# Mutations in a minibinder against a MerR family transcriptional regulator

Target, a MerR family transcriptional regulator or one domain of it: METTDFISIERISTHYNIPISFIQNLNEYDLVQFIEVEETVCIYKTEIKEIEKMMRLHYELDINMEGLDAIFNLLNKVDSLKQEVVTLQNKLRLLGDL

Starting binder, 90 residues: SLEEEAEEIVEEYAAEMDPEDRERQLRIFRQAKERGGDEDAIKLGFVFLAALIFAGGKDESDPEIAAQLKRTREVLGDEEFDTVERLIRQ

The site is a helical stretch of the target from K53 to K82, interrupted by a loop of D62, I63 and N64. The target offers nonpolar surface at L57, L61, I63, A70, I71, L74 and L75, along with acids such as E66 and D69 and bases such as R56 and K77. The binder meets it mainly with helices 2, 3 and 5.

All structures and binding effects here are computed predictions, with no experimental measurements behind them. Each mutant is made from, and compared with, the best design so far, called the template.

## R24F

Q: Binder R24, on helix 2, forms a salt bridge with target D69 and a hydrogen bond with target N73. What is your best estimate: does R24F strengthen, weaken or preserve binding?

A: Weakens it, by this estimate, so R24 stays. The mutant cannot be placed reliably on the target. Phenylalanine can make neither polar interaction, which may explain the loss.

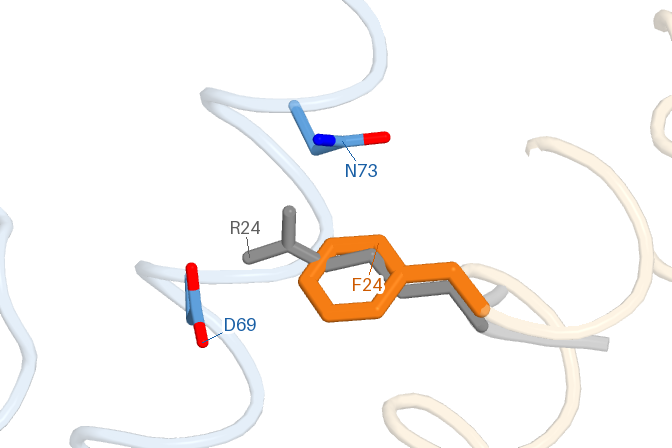
R24F beside target D69 and N73, with the old side chain gray, the new one orange and target residues blue. Dashes in these pictures mark polar contacts in a single prediction; a bond that most other predictions lack is treated as absent in the text.

## G36H/A55V

Q: Binder G36 grazes target N64, and binder A55 has a backbone hydrogen bond to target K82. What does G36H/A55V do to affinity?

A: Lowers it sharply, the prediction says, and neither mutation is kept. No dependable bound arrangement emerges. Both mutations enlarge small residues, so crowding is plausible, but neither can be singled out.

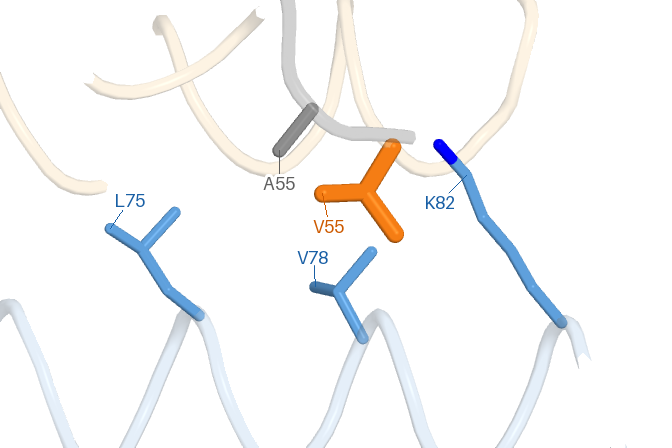
A55V near target L75, V78 and K82, with the mutant laid onto the template's pose.

## D40Q

Q: Binder D40, on helix 3, only brushes target D62. Is D40Q likely to make the binder stickier?

A: Yes, likely stickier, and this mutant becomes the template. Q40 hydrogen-bonds to the backbone of target D62 and N64 and rests against target I63 and N64. The longer, neutral side chain probably reaches the loop better while removing a negative charge beside an acid.

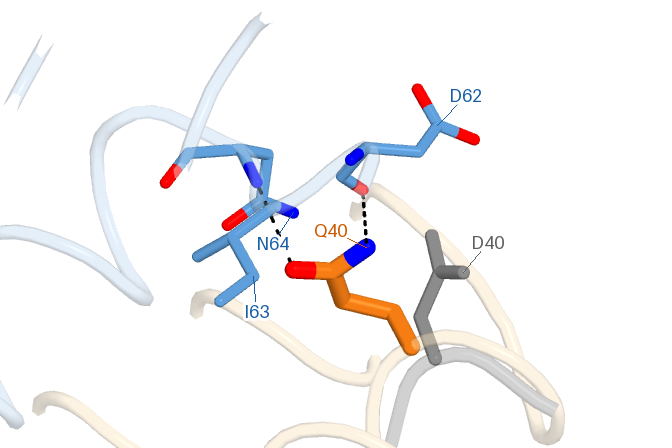
D40Q with target D62, I63 and N64.

## I88K/Q90E

Q: Binder I88, on helix 5, lies against target L75, while binder Q90 skims target K49 and K53. Should I worry that I88K/Q90E might wreck binding?

A: Yes, binding is predicted to worsen, and the template stands. K88 finds no stable partner, E90 just reaches target K53, and binder L87 leaves target R56 and L57, although binder T83 picks up target R56 and E60. Lost nonpolar packing is a likely cause, but the mutations are not separated here.

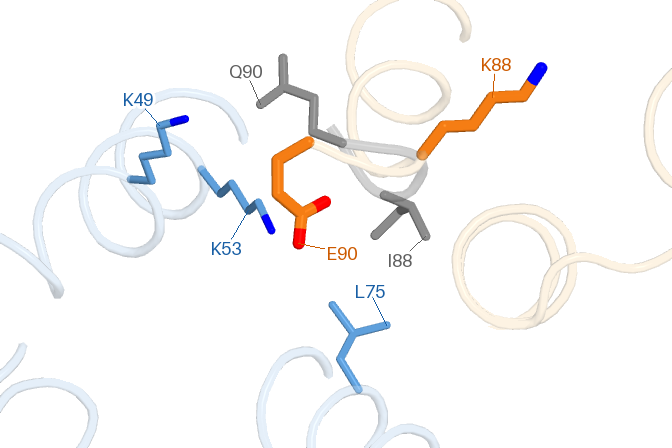
I88K/Q90E with target K49, K53 and L75.

## R86Q

Q: Binder R86 sits near another positive charge, target R56. Would you estimate that R86Q strengthens, weakens or preserves binding?

A: Preserves it, by this estimate, so R86 remains. Q86 hydrogen-bonds to target R56, but binder I88 comes off target L75. That loss may offset the relief of repulsion.

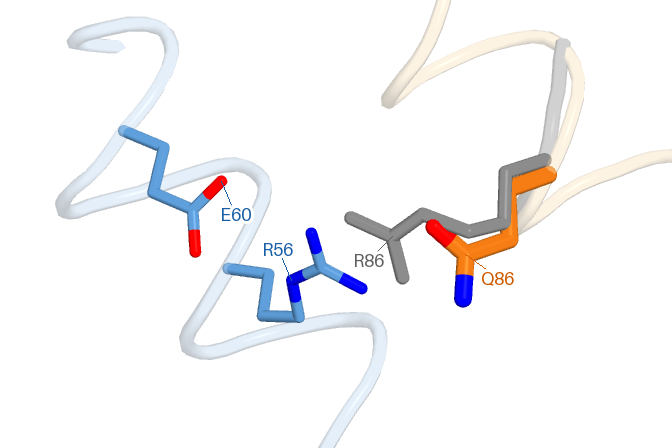
R86Q with target R56 and E60.

## E80W

Q: Binder E80, on helix 5, leans on target L61. Can you tell me what E80W does to affinity?

A: Lowers it, as modelled, and the mutation is dropped. W80 covers target L61 and I63, and binder K43 gains a salt bridge with target D62. These added contacts do not explain the decline.

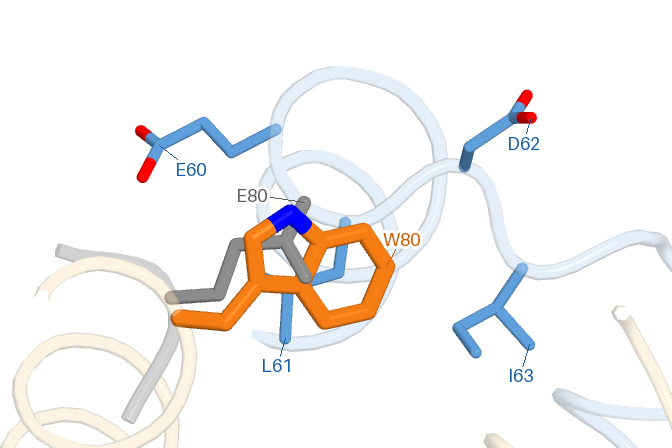
E80W with target E60, L61, D62 and I63.

## A32D

Q: Binder A32, on helix 2, has a backbone hydrogen bond to target N64 and sits against target E66. Is A32D likely to make the binder stickier?

A: No, likely far less sticky, so A32 stays. D32 hydrogen-bonds to target N64, but binder Q40 loses its packing with target I63 and its bond to the target N64 backbone. Binder I28 also leaves target A70. An acid so near target E66 is probably repelled, disturbing its neighbors.

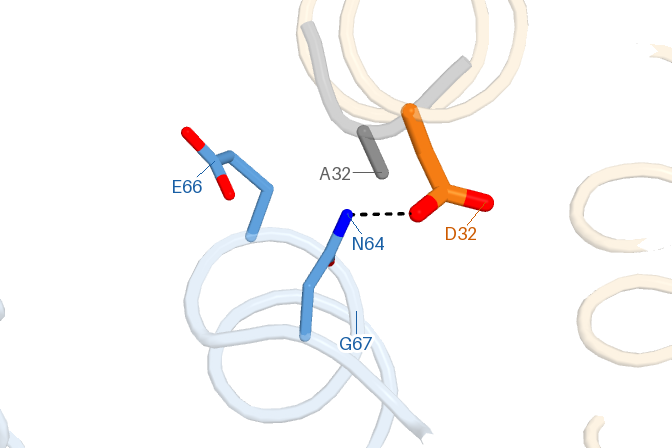
A32D with target N64, E66 and G67.

## V84L/L87D

Q: Binder V84 contacts target L61, and binder L87 lies across target K53, R56 and L57. I'm worried V84L/L87D might wreck binding. Should I be?

A: No, the prediction leaves binding about the same, and the template is unchanged. L84 only grazes target L57 and L61. D87 keeps packing against target K53 and R56, adding a backbone hydrogen bond to the first and a salt bridge with the second. Polar gains may balance nonpolar losses.

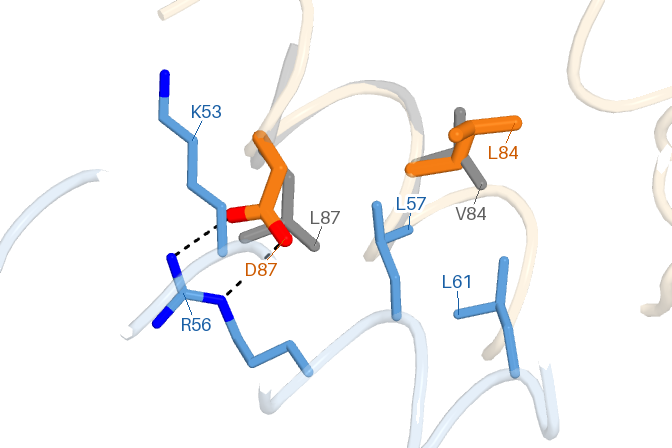
V84L/L87D with target K53, R56, L57 and L61.

## L44M/A55E

Q: On helix 3, binder L44 nestles against target G67 and I71, and binder A55 has its backbone bond to target K82. By your best estimate, does L44M/A55E strengthen, weaken or preserve binding?

A: Preserves it, by this estimate, and neither mutation is carried forward. M44 keeps leucine's partners and adds target A70, which binder F48 gives up. E55 loses the bond and merely brushes target L75. Flexible methionine seems a reasonable substitute for leucine, though opposing effects could be hidden in the pair.

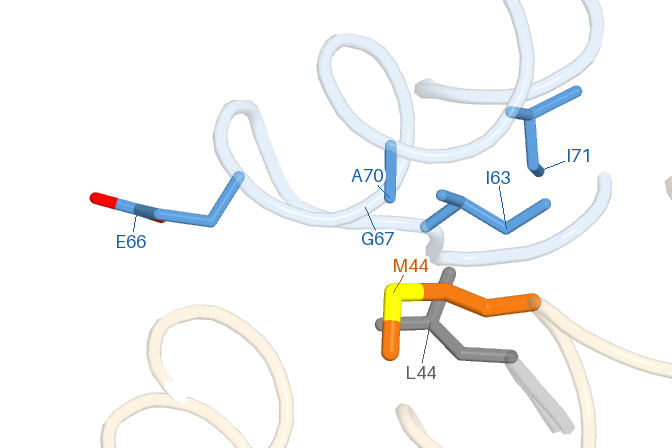
L44M with target I63, E66, G67, A70 and I71.

## I28F/E80L

Q: Binder I28, on helix 2, rests on target D69 and A70, and binder E80 on target L61. What does I28F/E80L do to affinity?

A: Lowers the predicted affinity, so the template stands. Both new residues keep those partners, and F28 adds target N73. Despite some new packing elsewhere, binder R24 and A55 lose their hydrogen bonds to target N73 and K82, respectively. The binder may shift unfavorably, and either mutation could be responsible.

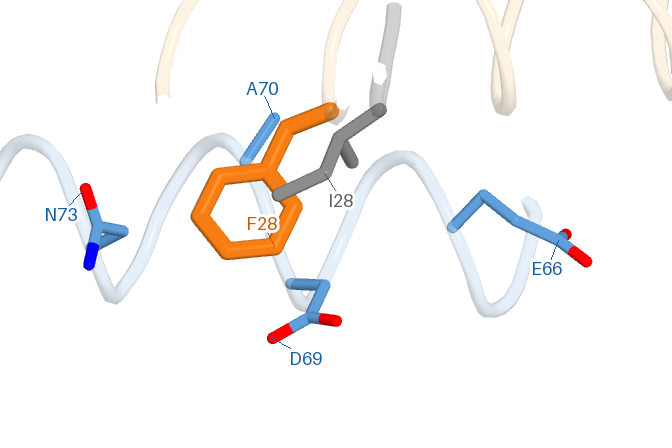
I28F with target E66, D69, A70 and N73.

## A32S

Q: Binder A32 touches target E66 and has a backbone bond to target N64. Is A32S likely to make the binder stickier?

A: No, likely unchanged, and alanine is retained. S32 keeps both interactions and adds a hydrogen bond to target N64. Set beside A32D, this suggests that being small and neutral matters more here than an extra bond.

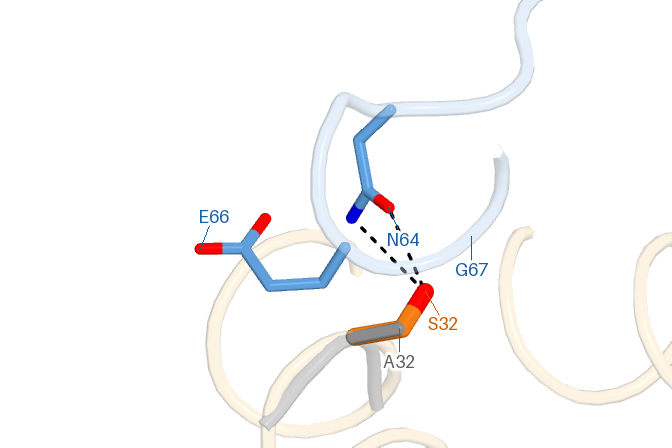
A32S with target N64, E66 and G67.

## Q40T

Q: Binder Q40 bonds to the backbone of target D62 and N64 and lies against target I63 and N64. Should I worry that Q40T might wreck binding?

A: Yes, binding is expected to worsen, so Q40 stays. T40 makes only glancing contact with target D62 and N64. Like the original aspartate, threonine is probably too short to engage the loop's backbone.

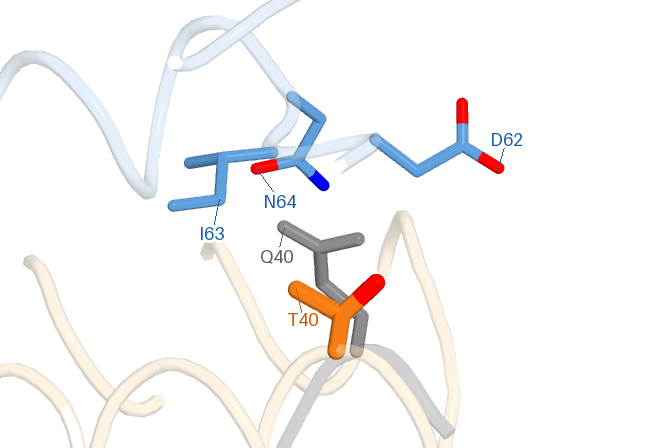
Q40T with target D62, I63 and N64.

## Y13I/I28R

Q: In the template, binder Y13 on helix 1 has no lasting target contact, while binder I28 rests on target D69 and A70. Could you estimate whether Y13I/I28R strengthens, weakens or preserves binding?

A: Strengthens it greatly, by this estimate, and both mutations enter the template. R28 keeps the packing, forms a salt bridge with target D69, and both touches and hydrogen-bonds to target N73. Binder R24 loses its own bond to that asparagine, while binder Q25 gains one to the target A70 backbone. I13 only grazes target L74. Arginine's long stem and charged tip seem well suited to this mixed patch, but neither mutation is tested alone.

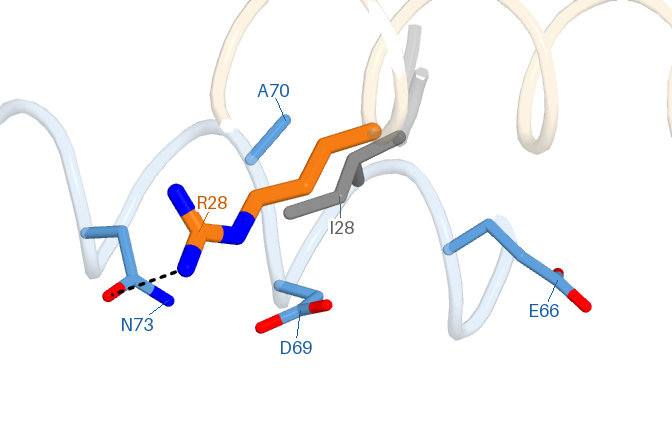
I28R with target E66, D69, A70 and N73.

## F48L

Q: Binder F48, on helix 3, presses against target A70, I71 and L74. Can you tell me what F48L does to affinity?

A: Raises it, as computed, and L48 joins the template. Leucine keeps the same partners, and binder L44 now reaches target A70 too. The smaller side chain may let the helices fit together more snugly.

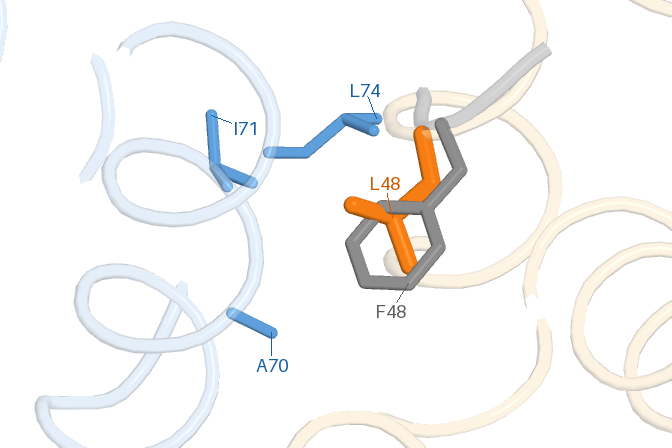
F48L with target A70, I71 and L74.

## Q90N

Q: Q90, at the binder's C-terminus, now touches target K53 and has a backbone hydrogen bond to it. Is Q90N likely to make the binder stickier?

A: No, likely unchanged, so Q90 remains. N90 holds no consistent contact with the target, which suggests that these terminal interactions contribute little.

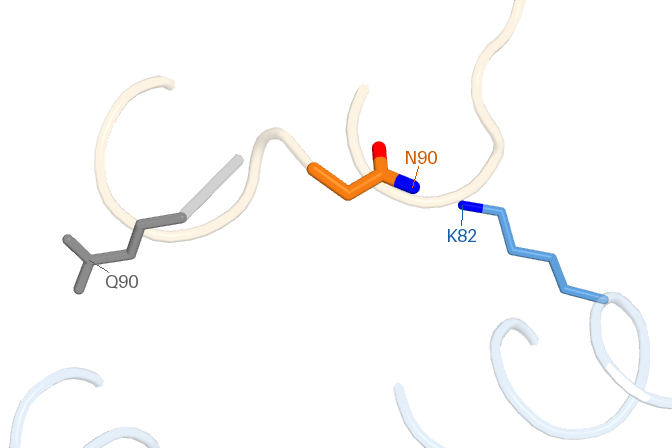
Q90N with target K82, the template laid onto the mutant's pose.

## K43A

Q: Binder K43, on helix 3, hydrogen-bonds to the target L61 backbone and lies along target L61 and I63. I'm worried K43A might wreck binding. Should I be?

A: No, it seems to leave predicted binding alone, and the template keeps K43. A43 scarcely reaches target I63. The contacts do not explain this tolerance, though binder Q40 may hold the loop well enough by itself.

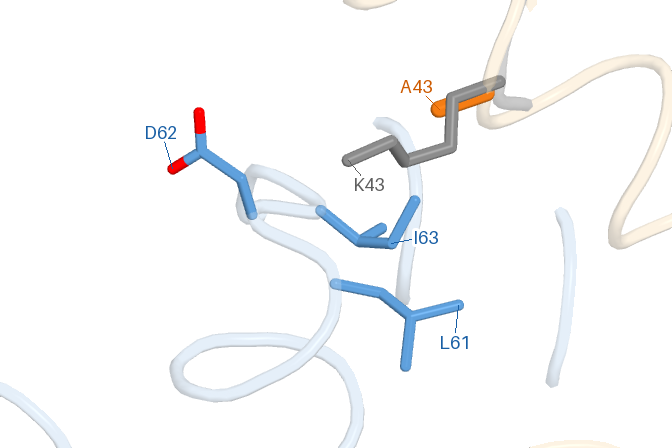
K43A with target L61, D62 and I63.

## L44Y

Q: Binder L44 fits against target G67, A70 and I71. What is your best estimate: does L44Y strengthen, weaken or preserve binding?

A: Weakens it greatly, by this estimate, so L44 stays. Y44 trades target I71 for target E66. Binder R28 loses target A70 and N73, although binder R24 and Q25 gain contacts nearby. Unlike leucine or methionine, the rigid ring probably cannot fit this close approach without displacing its neighbors.

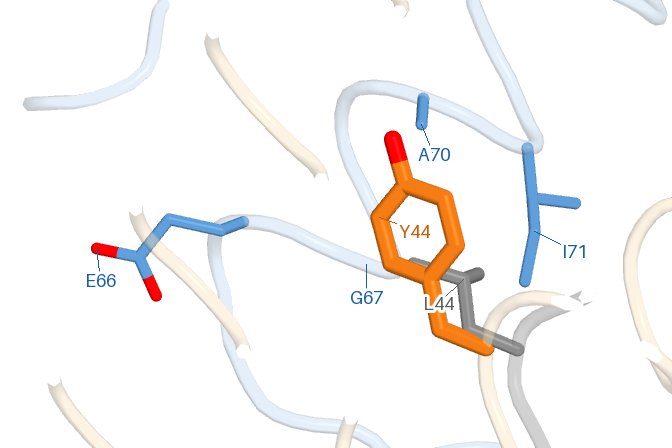
L44Y with target E66, G67, A70 and I71.

## R35K

Q: Binder R35, on helix 2, lies against target E66 and forms a salt bridge with it. What does R35K do to affinity?

A: Leaves it about unchanged in the prediction, and R35 is retained. K35 makes the same interactions, so either long, positive side chain appears to serve.

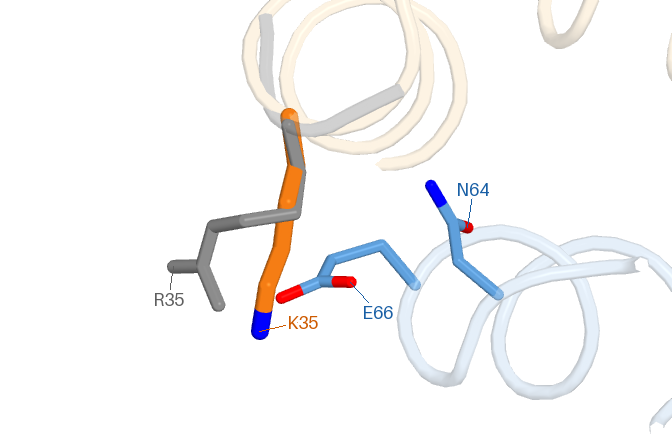
R35K with target N64 and E66.

## G56L/Q90E

Q: Binder G56, on helix 3, skims target V78, and binder Q90 has packing and a backbone bond with target K53. Is G56L/Q90E likely to make the binder stickier?

A: No, likely unchanged, and the template stands. L56 only brushes target V78 and K82, E90 switches to a salt bridge with target K49, and binder L52 gains target L74. Both mutated positions may be too peripheral for these changes to matter.

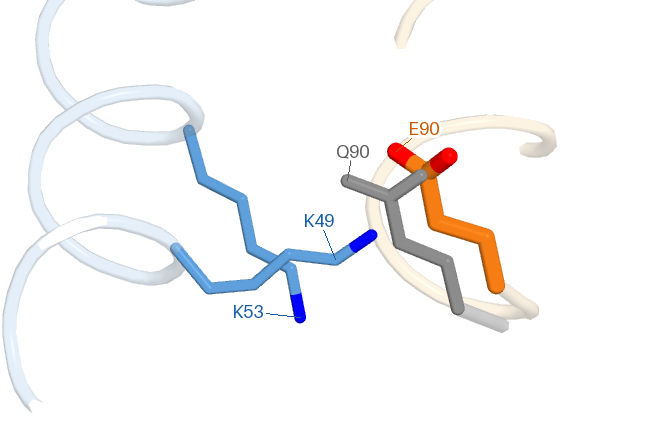
Q90E with target K49 and K53.

## The best design and what the target wants

The best design carries Y13I/I28R/D40Q/F48L and is predicted to bind far better than the start, with a confidently modelled interface.

Its sequence: SLEEEAEEIVEEIAAEMDPEDRERQLRRFRQAKERGGDEQAIKLGFVLLAALIFAGGKDESDPEIAAQLKRTREVLGDEEFDTVERLIRQ

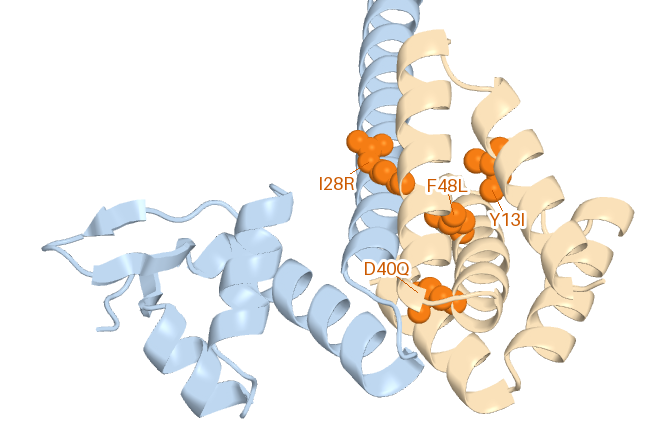
The whole final complex, with the target pale blue, the binder pale orange and side chains that differ from the start as orange spheres.

The predictions favor a nonpolar center of moderate bulk on helix 3, facing target G67, A70, I71 and L74. Leucine suits binder positions 44 and 48, supported by V47, and methionine appears tolerable at 44.

Around that center, they favor polar side chains with reach: glutamine at binder position 40 for the target loop's backbone, arginine at 28 for target D69 and N73 (seen only together with Y13I), and arginine or lysine at 35 for target E66. Binder position 32 does best small and neutral. On helix 5, binder L87 and I88 supply further packing, while the changes tried at binder positions 43 and 86, and Q90N, make little difference.

The predictions argue against tyrosine at binder position 44, aspartate at 32, a short side chain at 40, phenylalanine at 24 and tryptophan at 80. They also disfavor G36H/A55V, I88K/Q90E and I28F/E80L as pairs. Throughout, a good match of size and charge appears to count for more than added contacts.